Researcher: A phenylalanine sits on a helix amid aliphatic and charged side chains, at a site on our target, an RNase H type-1 domain-containing protein from the Microgenomates group.

The target sequence is: MQNYLSIYCDGGARGNPGPAAAAFVVEKSGKVIYKESSFLGKATNNTAEYSAARLALAWLQKQNDIPKQVEVIMDSELVVKQLLGIFKVKNENLRNFYYSVKSIEKNIPTKIIYKSVPRIKNKIADFLVNETLDENS

The starting minibinder, 91 residues long, is: MNIEELIPAEVRRALGEALERAAPLFNPEEERKLRKEYRFFARFLEFLEREWAAGGDPEELKGLAAKAYRGFEAFAAELLRQSLERRRRAQ

Predicted starting complex, target first:
């Protein structure tokens, strides 16, 4: 099979806004090959979700062997539908994060597919977010 | 539930023994990376055990454990490969 990556992204805050973190987990052939997380300081849940996607795409952009197709997978249906262009991003601050993600996406010579999954399917990324929040509390 | 249902004890023991045999081959930075990765894997398994005790779906939890284990195993194998290559070039 061609190079194919699934990148699970998650972001969250304790409080909205509150201490926030973002994480992503890269899978290939059913196994985790990379993971990263970042403490964001004070942010909203949606901002943290967008930050996770931005971190994932920034990482992808730096790879020497970018696969022909990449899935970016999140448990936020709202953010996924916004990134797909199905939902309008009404919040001005959130629009800036949306444009940041799209700007990086444009510079990646690969098709990015956004999709939402139930939270249980995103549990490794969720765990990373919580670990990061715990470490910075 | 106990951790043996997620990852069998003999598999964990064999992994630990292989890591101990490989330890002299790693430089300090490689050893630090491996310890950090193992600590994450171990904490994630503990989290899954708690999820199981709280009524989580056993098949989902076993799948997550297997995925994390394969990820750690792949990380360790690649790190060892890099370490051996580095040592060979240093002769």
């Amino acid at each position: 099979m061609q190079n194919y990556l699934s990148i699970y992204c998650d972001g969250g805050a304790r409080g909205n806004p509150g201490p926030a973190a973002a994480a992503f987990v890269v899978e290939k052939s059913g196994k985790v090959i990379y993971k990263e997380s970042s403490f964001l300081g004070k942010a909203t849940n949606n901002t943290a979700e967008y930050s996770a996607a931005r971190l994932a795409l920034a990482w992808l952009q730096k790879q020497n062997d970018i696969p022909k197709q990449v899935e970016v997978i999140m448990d936020s249906e709202l953010v996924v539908k916004q990134l797909l262009g199905i939902f309008k991003v009404k919040n001005e601050n959130l629009r800036n994060f949306y444009y940041s993600v799209k700007s990086i996406e444009k510079n990646i010579p690969t098709k990015i597919i956004y999709k939402s999954v139930p939270r249980i399917k995103n549990k490794i990324a969720d765990f990373l977010v919580n670990e990061t929040l715990d470490e910075n509390s | 539930m106990n951790i043996e249902e997620l990852i069998p004890a003999e598999v964990r023991r064999a992994l630990g023994e292989a890591l101990e045999r490989a330890a002299p081959l790693f430089n300090p930075e490689e050893e630090r990376k491996l310890r950090k990765e193992y600590r994450f894997f171990a904490r994630f398994l503990e989290f899954l055990e708690r999820e199981w005790a709280a009524g989580g779906d056993p098949e989902e939890l076993k799948g997550l454990a297997a995925k994390a284990y394969r990820g750690f195993e792949a990380f360790a194998a690649e790190l060892l490969r890099q370490s051996l290559e580095r040592r060979r070039r240093a002769q």

How do they meet?

Modeller: Every structure and binding outcome here is a computational prediction, not a measurement. That phenylalanine is the target's F127, and F40, F44 and F47 on binder helix 2 gather around it. On the same helix, E37 and R43 form salt bridges with target K35 and E131, respectively. From helix 3, K67 lies against target V32 and I124 and pairs with E27.

Researcher: What does the binder mutation A74S do?

Modeller: It is predicted to be neutral. On helix 3, alanine and serine alike only graze target K31, so the hydroxyl appears to add nothing. The starting design stays.

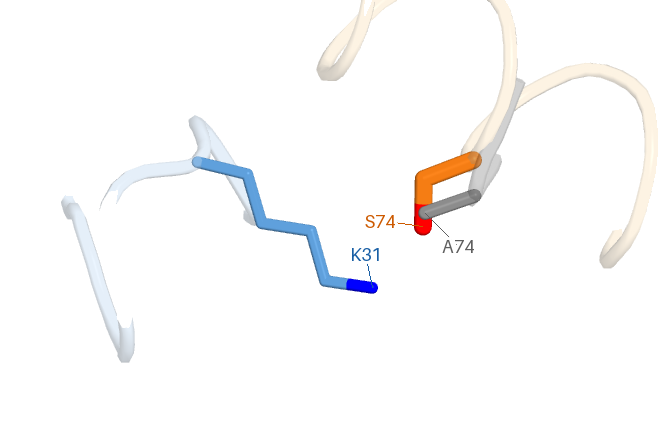
A74S beside target K31, with the old side chain gray, the new one orange and target residues blue. The close-ups each come from a single predicted structure, whose polar contacts are dashed; the text counts only contacts that most of the models share.

Researcher: And F47K+A74V?

Modeller: Predicted binding is improved, making this the best design so far. F47 rests on target K123 and F127; lysine keeps the F127 contact but brings a like charge near K123. V74 reaches target I33, while binder R70 loses its hydrogen bond to the backbone of target G30. The added hydrophobic contact may help, but neither mutation can be credited alone.

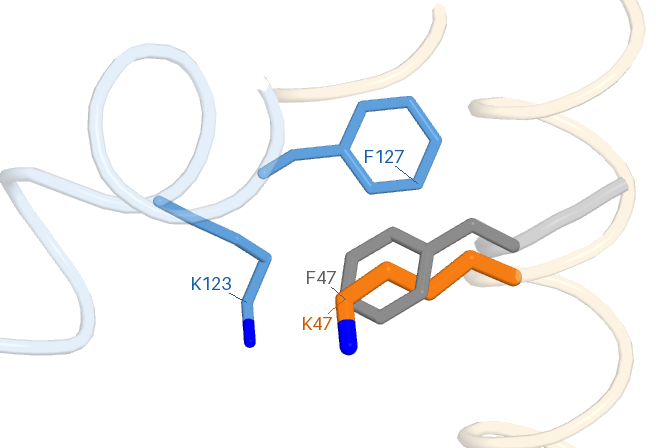
F47K with target K123 and F127.

Researcher: What about L64P, in helix 3?

Modeller: Predicted binding is unchanged, and L64 stays. Both side chains touch target K123, which binder L48 also contacts in the variant. Proline often strains a helix, but no net cost shows here.

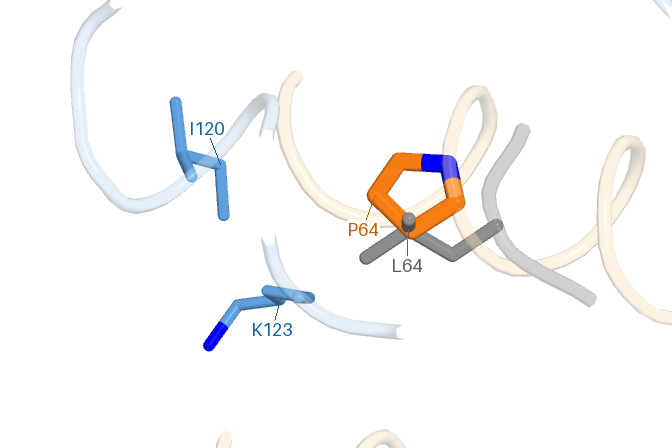
L64P with target I120 and K123.

Researcher: How does F44M fare?

Modeller: It is predicted to destabilize the complex greatly and is dropped. F44 lies across target K123, I124 and F127, and methionine loses K123. A flexible chain probably fills this space less well than a broad, rigid ring.

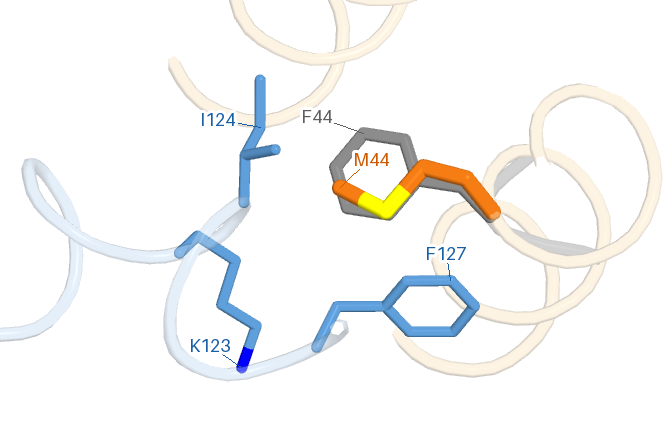
F44M with target K123, I124 and F127.

Researcher: And R70K, on helix 3?

Modeller: The prediction is neutral, so R70 remains. Neither arginine nor lysine holds a lasting contact with the target in this setting, and the positive charge is the same.

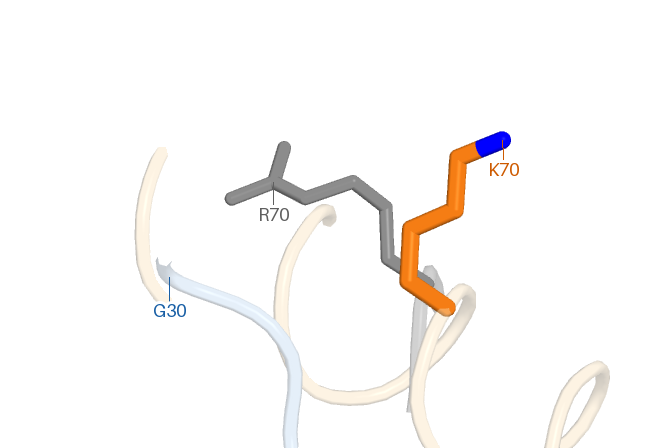
R70K near target G30.

Researcher: What happens with K67A+R70Q?

Modeller: Predicted binding is sharply reduced, and the pair is discarded. Alanine cannot reproduce K67's salt bridge to target E27 or its reach across V32 and I124, whereas R70 has no stable contact to lose. That suggests K67A is responsible, though the mutations come together and the variant cannot be placed reliably on the target.

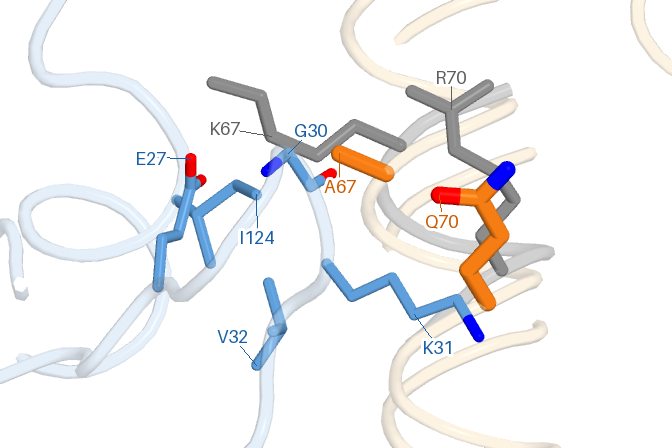
K67A+R70Q with target E27, G30, K31, V32 and I124.

Researcher: And K67Q alone?

Modeller: It is predicted to be strongly deleterious, so K67 stays. The binding arrangement is again uncertain. Glutamine is fairly long and polar but uncharged, which suggests that the pairing with target E27 matters.

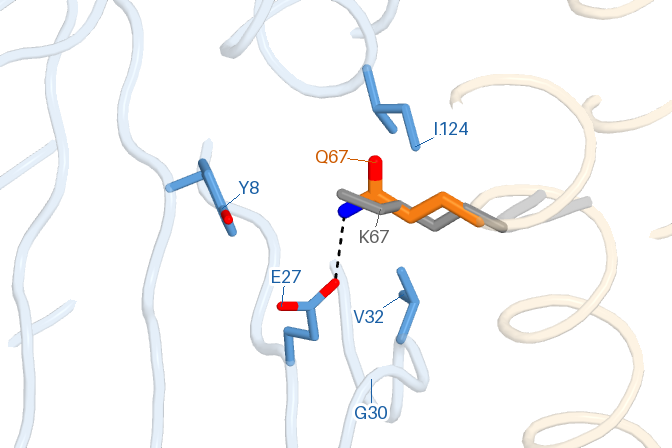
K67Q with target Y8, E27, G30, V32 and I124.

Researcher: What does R43L+F44S+K67L give?

Modeller: A large predicted destabilization, and none is kept. The mutations remove the charges that pair with target E131 and E27, along with the ring against K123, I124 and F127. No dependable structure emerges, and the loss cannot be divided among them.

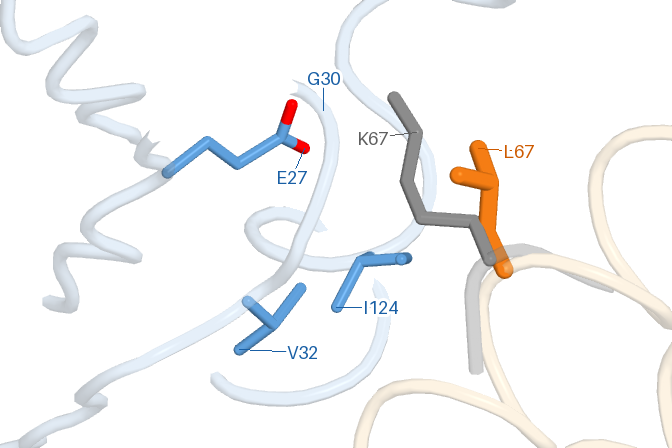
K67L, with the variant laid onto the earlier design's pose, near target E27, G30, V32 and I124.

Researcher: How about G71M, in helix 3?

Modeller: It is predicted to be neutral and is not adopted. Glycine just brushes target V32, while methionine settles against V32 and K35. Extra contact evidently does not guarantee a better design.

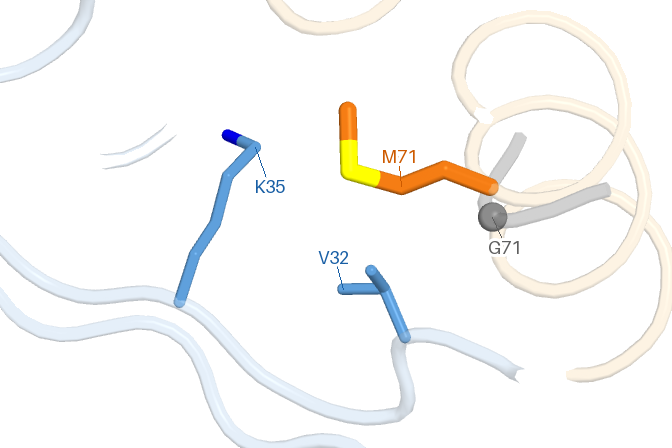
G71M with target V32 and K35.

Researcher: And F40I+E60R+V74M?

Modeller: This design is predicted to be highly deleterious and is set aside. Beforehand, F40 contacts target K35, F127 and L128, E60 touches I120, and V74 touches I33. The variant has no trustworthy placement, so the lost ring, the reversed charge or the longer side chain could each contribute.

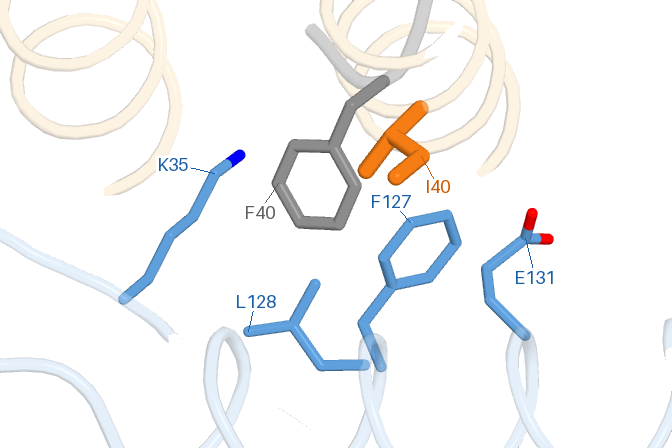
F40I with target K35, F127, L128 and E131.

Researcher: What comes of L25N+V74S?

Modeller: Predicted binding is about the same, so neither carries forward. Position 25, on helix 1, makes no persistent target contact either way. S74 gives up valine's packing on target I33 and only skims K31, hinting that the I33 contact is dispensable.

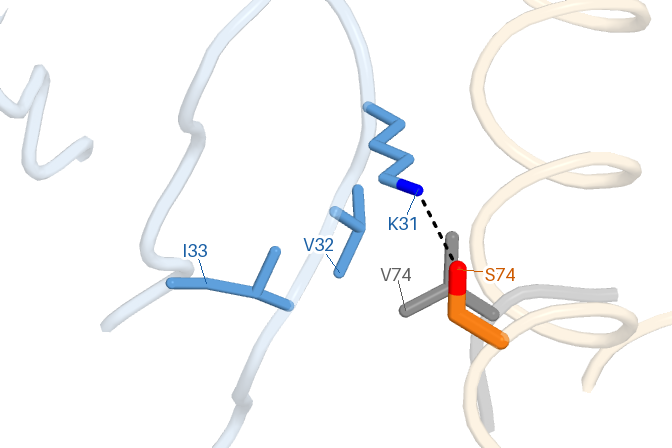
V74S with target K31, V32 and I33.

Researcher: And R70Q alone?

Modeller: It is predicted to be beneficial and joins the best design so far. Arginine has no settled partner, while glutamine lightly touches target G30 and K31. Removing a positive charge near K31 may help, which fits lysine making no difference. It also points to K67A as the cause of the earlier pair's loss.

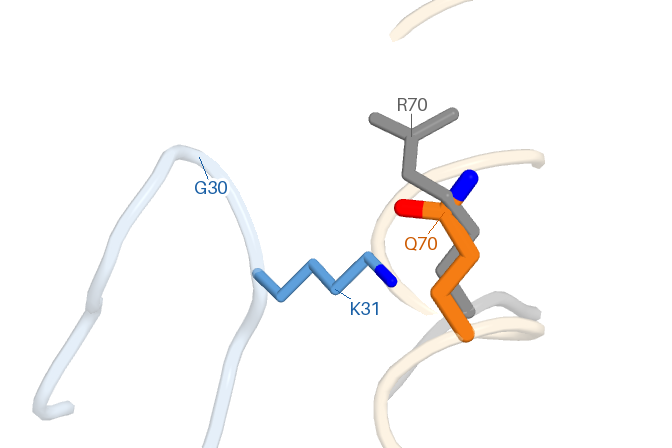
R70Q with target G30 and K31.

Researcher: What about F40W+E51Y, both on helix 2?

Modeller: Predicted binding falls steeply, and both are dropped. W40 keeps target K35, F127 and L128, and trades E131 for I124. E51 forms a salt bridge with target K123, whereas tyrosine finds no regular partner. The lost bridge, the bulkier ring or both could be responsible.

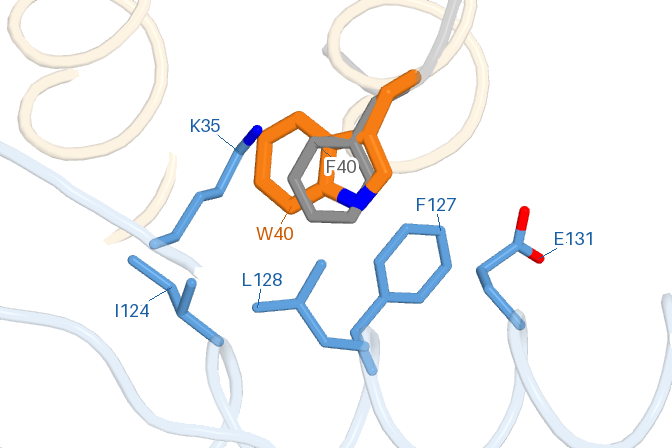
F40W with target K35, I124, F127, L128 and E131.

Researcher: And F40V?

Modeller: It is predicted to be deleterious, so F40 stays. Valine loses target K35 and scarcely reaches F127, L128 and E131, probably because it is too short. New contacts from binder K36 to target E135 and binder L64 to target I124 do not make up the difference.

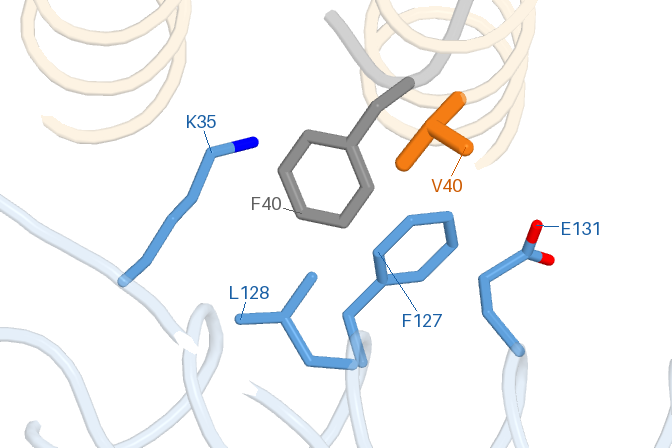
F40V with target K35, F127, L128 and E131.

Researcher: How does I7V+F41W fare?

Modeller: It is predicted to stabilize the complex and becomes the best design so far. Loop position 7 has no sustained target contact before or after. Nor does F41 on helix 2, but the larger tryptophan reaches target V32 and K35, making it the likelier cause, though it is not isolated.

Elsewhere, binder K36 pairs with target E135, F40 gains I124, and K47 sits near the like-charged K123. Binder K67 and V74 lose their packing on target V32 and I33, respectively.

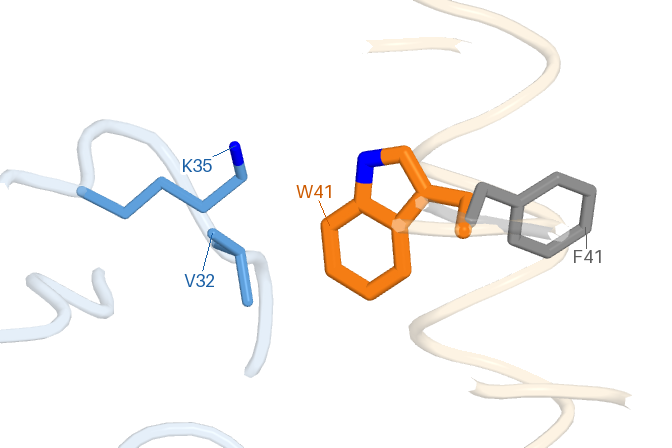
F41W with target V32 and K35.

Researcher: What does K67N+Q70D do?

Modeller: Predicted binding is greatly reduced, and the pair is rejected. N67 still touches target I124 but loses E27 and the salt bridge. D70 stays against target K31 but lacks the hydrogen bond Q70 now makes to the V32 backbone. Binder K47 no longer lies close to target K123, but any relief is apparently outweighed. The result fits the other K67 replacements, though D70 may contribute.

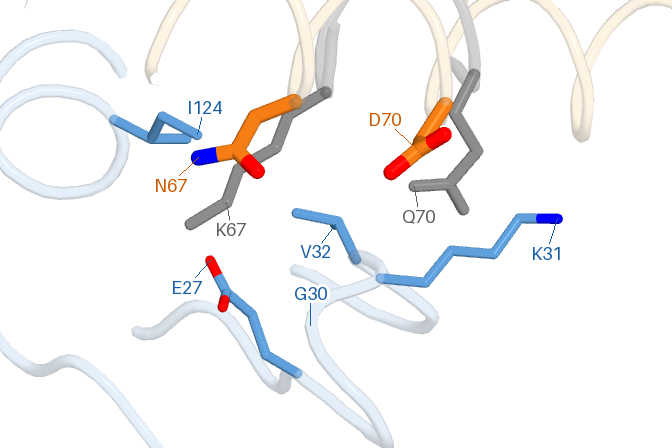
K67N+Q70D with target E27, G30, K31, V32 and I124.

Researcher: And P24K+K36R+E46M?

Modeller: The combination is predicted to be beneficial and is now the best design so far. Positions 24, on helix 1, and 46, on helix 2, have no steady partner on the target in either form, and R36 loses K36's bridge to target E135. Binder V74 gains packing on target K31 and I33, and K47 is no longer near K123, but F40 loses I124 and E60 loses a bridge to K121. These mixed shifts do not clearly explain the gain.

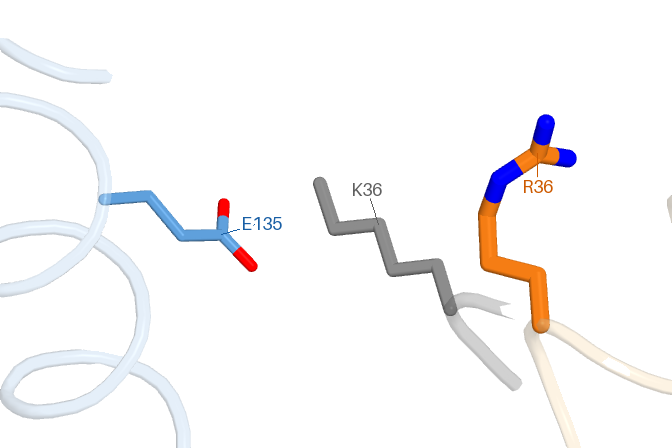
K36R with target E135.

Researcher: What about F44I?

Modeller: It is predicted to destabilize the complex severely, so F44 stays. Isoleucine keeps target F127 but loses K123 and I124. Binder L64 picks up target I124, while V74 loses I33. As with methionine, hydrophobicity without the ring's shape seems insufficient.

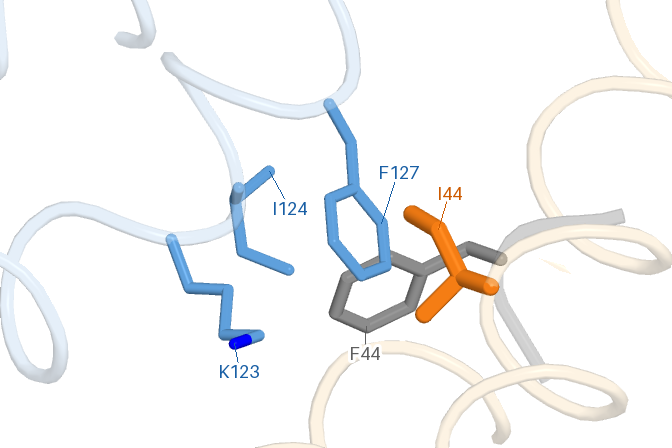
F44I with target K123, I124 and F127.

Researcher: Which design is best overall?

Modeller: The one carrying I7V+P24K+K36R+F41W+E46M+F47K+R70Q+A74V. Its predicted binding is far better than the start's, and its interface is modelled with confidence.

Its sequence is: MNIEELVPAEVRRALGEALERAAKLFNPEEERKLRREYRFWARFLMKLEREWAAGGDPEELKGLAAKAYQGFEVFAAELLRQSLERRRRAQ

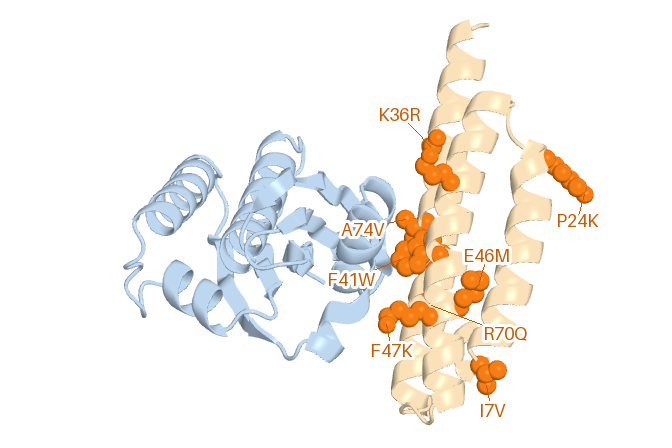
The whole final complex, with the target pale blue, the binder pale orange and side chains that differ from the start as orange spheres.

Researcher: So what does this target want from a binder?

Modeller: The predictions favor phenylalanines at binder positions 40 and 44, covering the target's hydrophobic patch of I124, F127 and L128, and a lysine at 67, whose chain lies on V32 and I124 while its charge meets E27. They also favor uncharged glutamine at 70 and, with less certain credit, tryptophan at 41, spanning target V32, K35 and I124. Around this core, binder E37, R43 and E51 pair with target K35, E131 and K123, respectively, though none is tested alone.

The changes to avoid are those predicted to reduce binding: smaller or non-aromatic side chains at 40 and 44, and uncharged ones at 67. Positions 64, 71 and 74 appear more tolerant.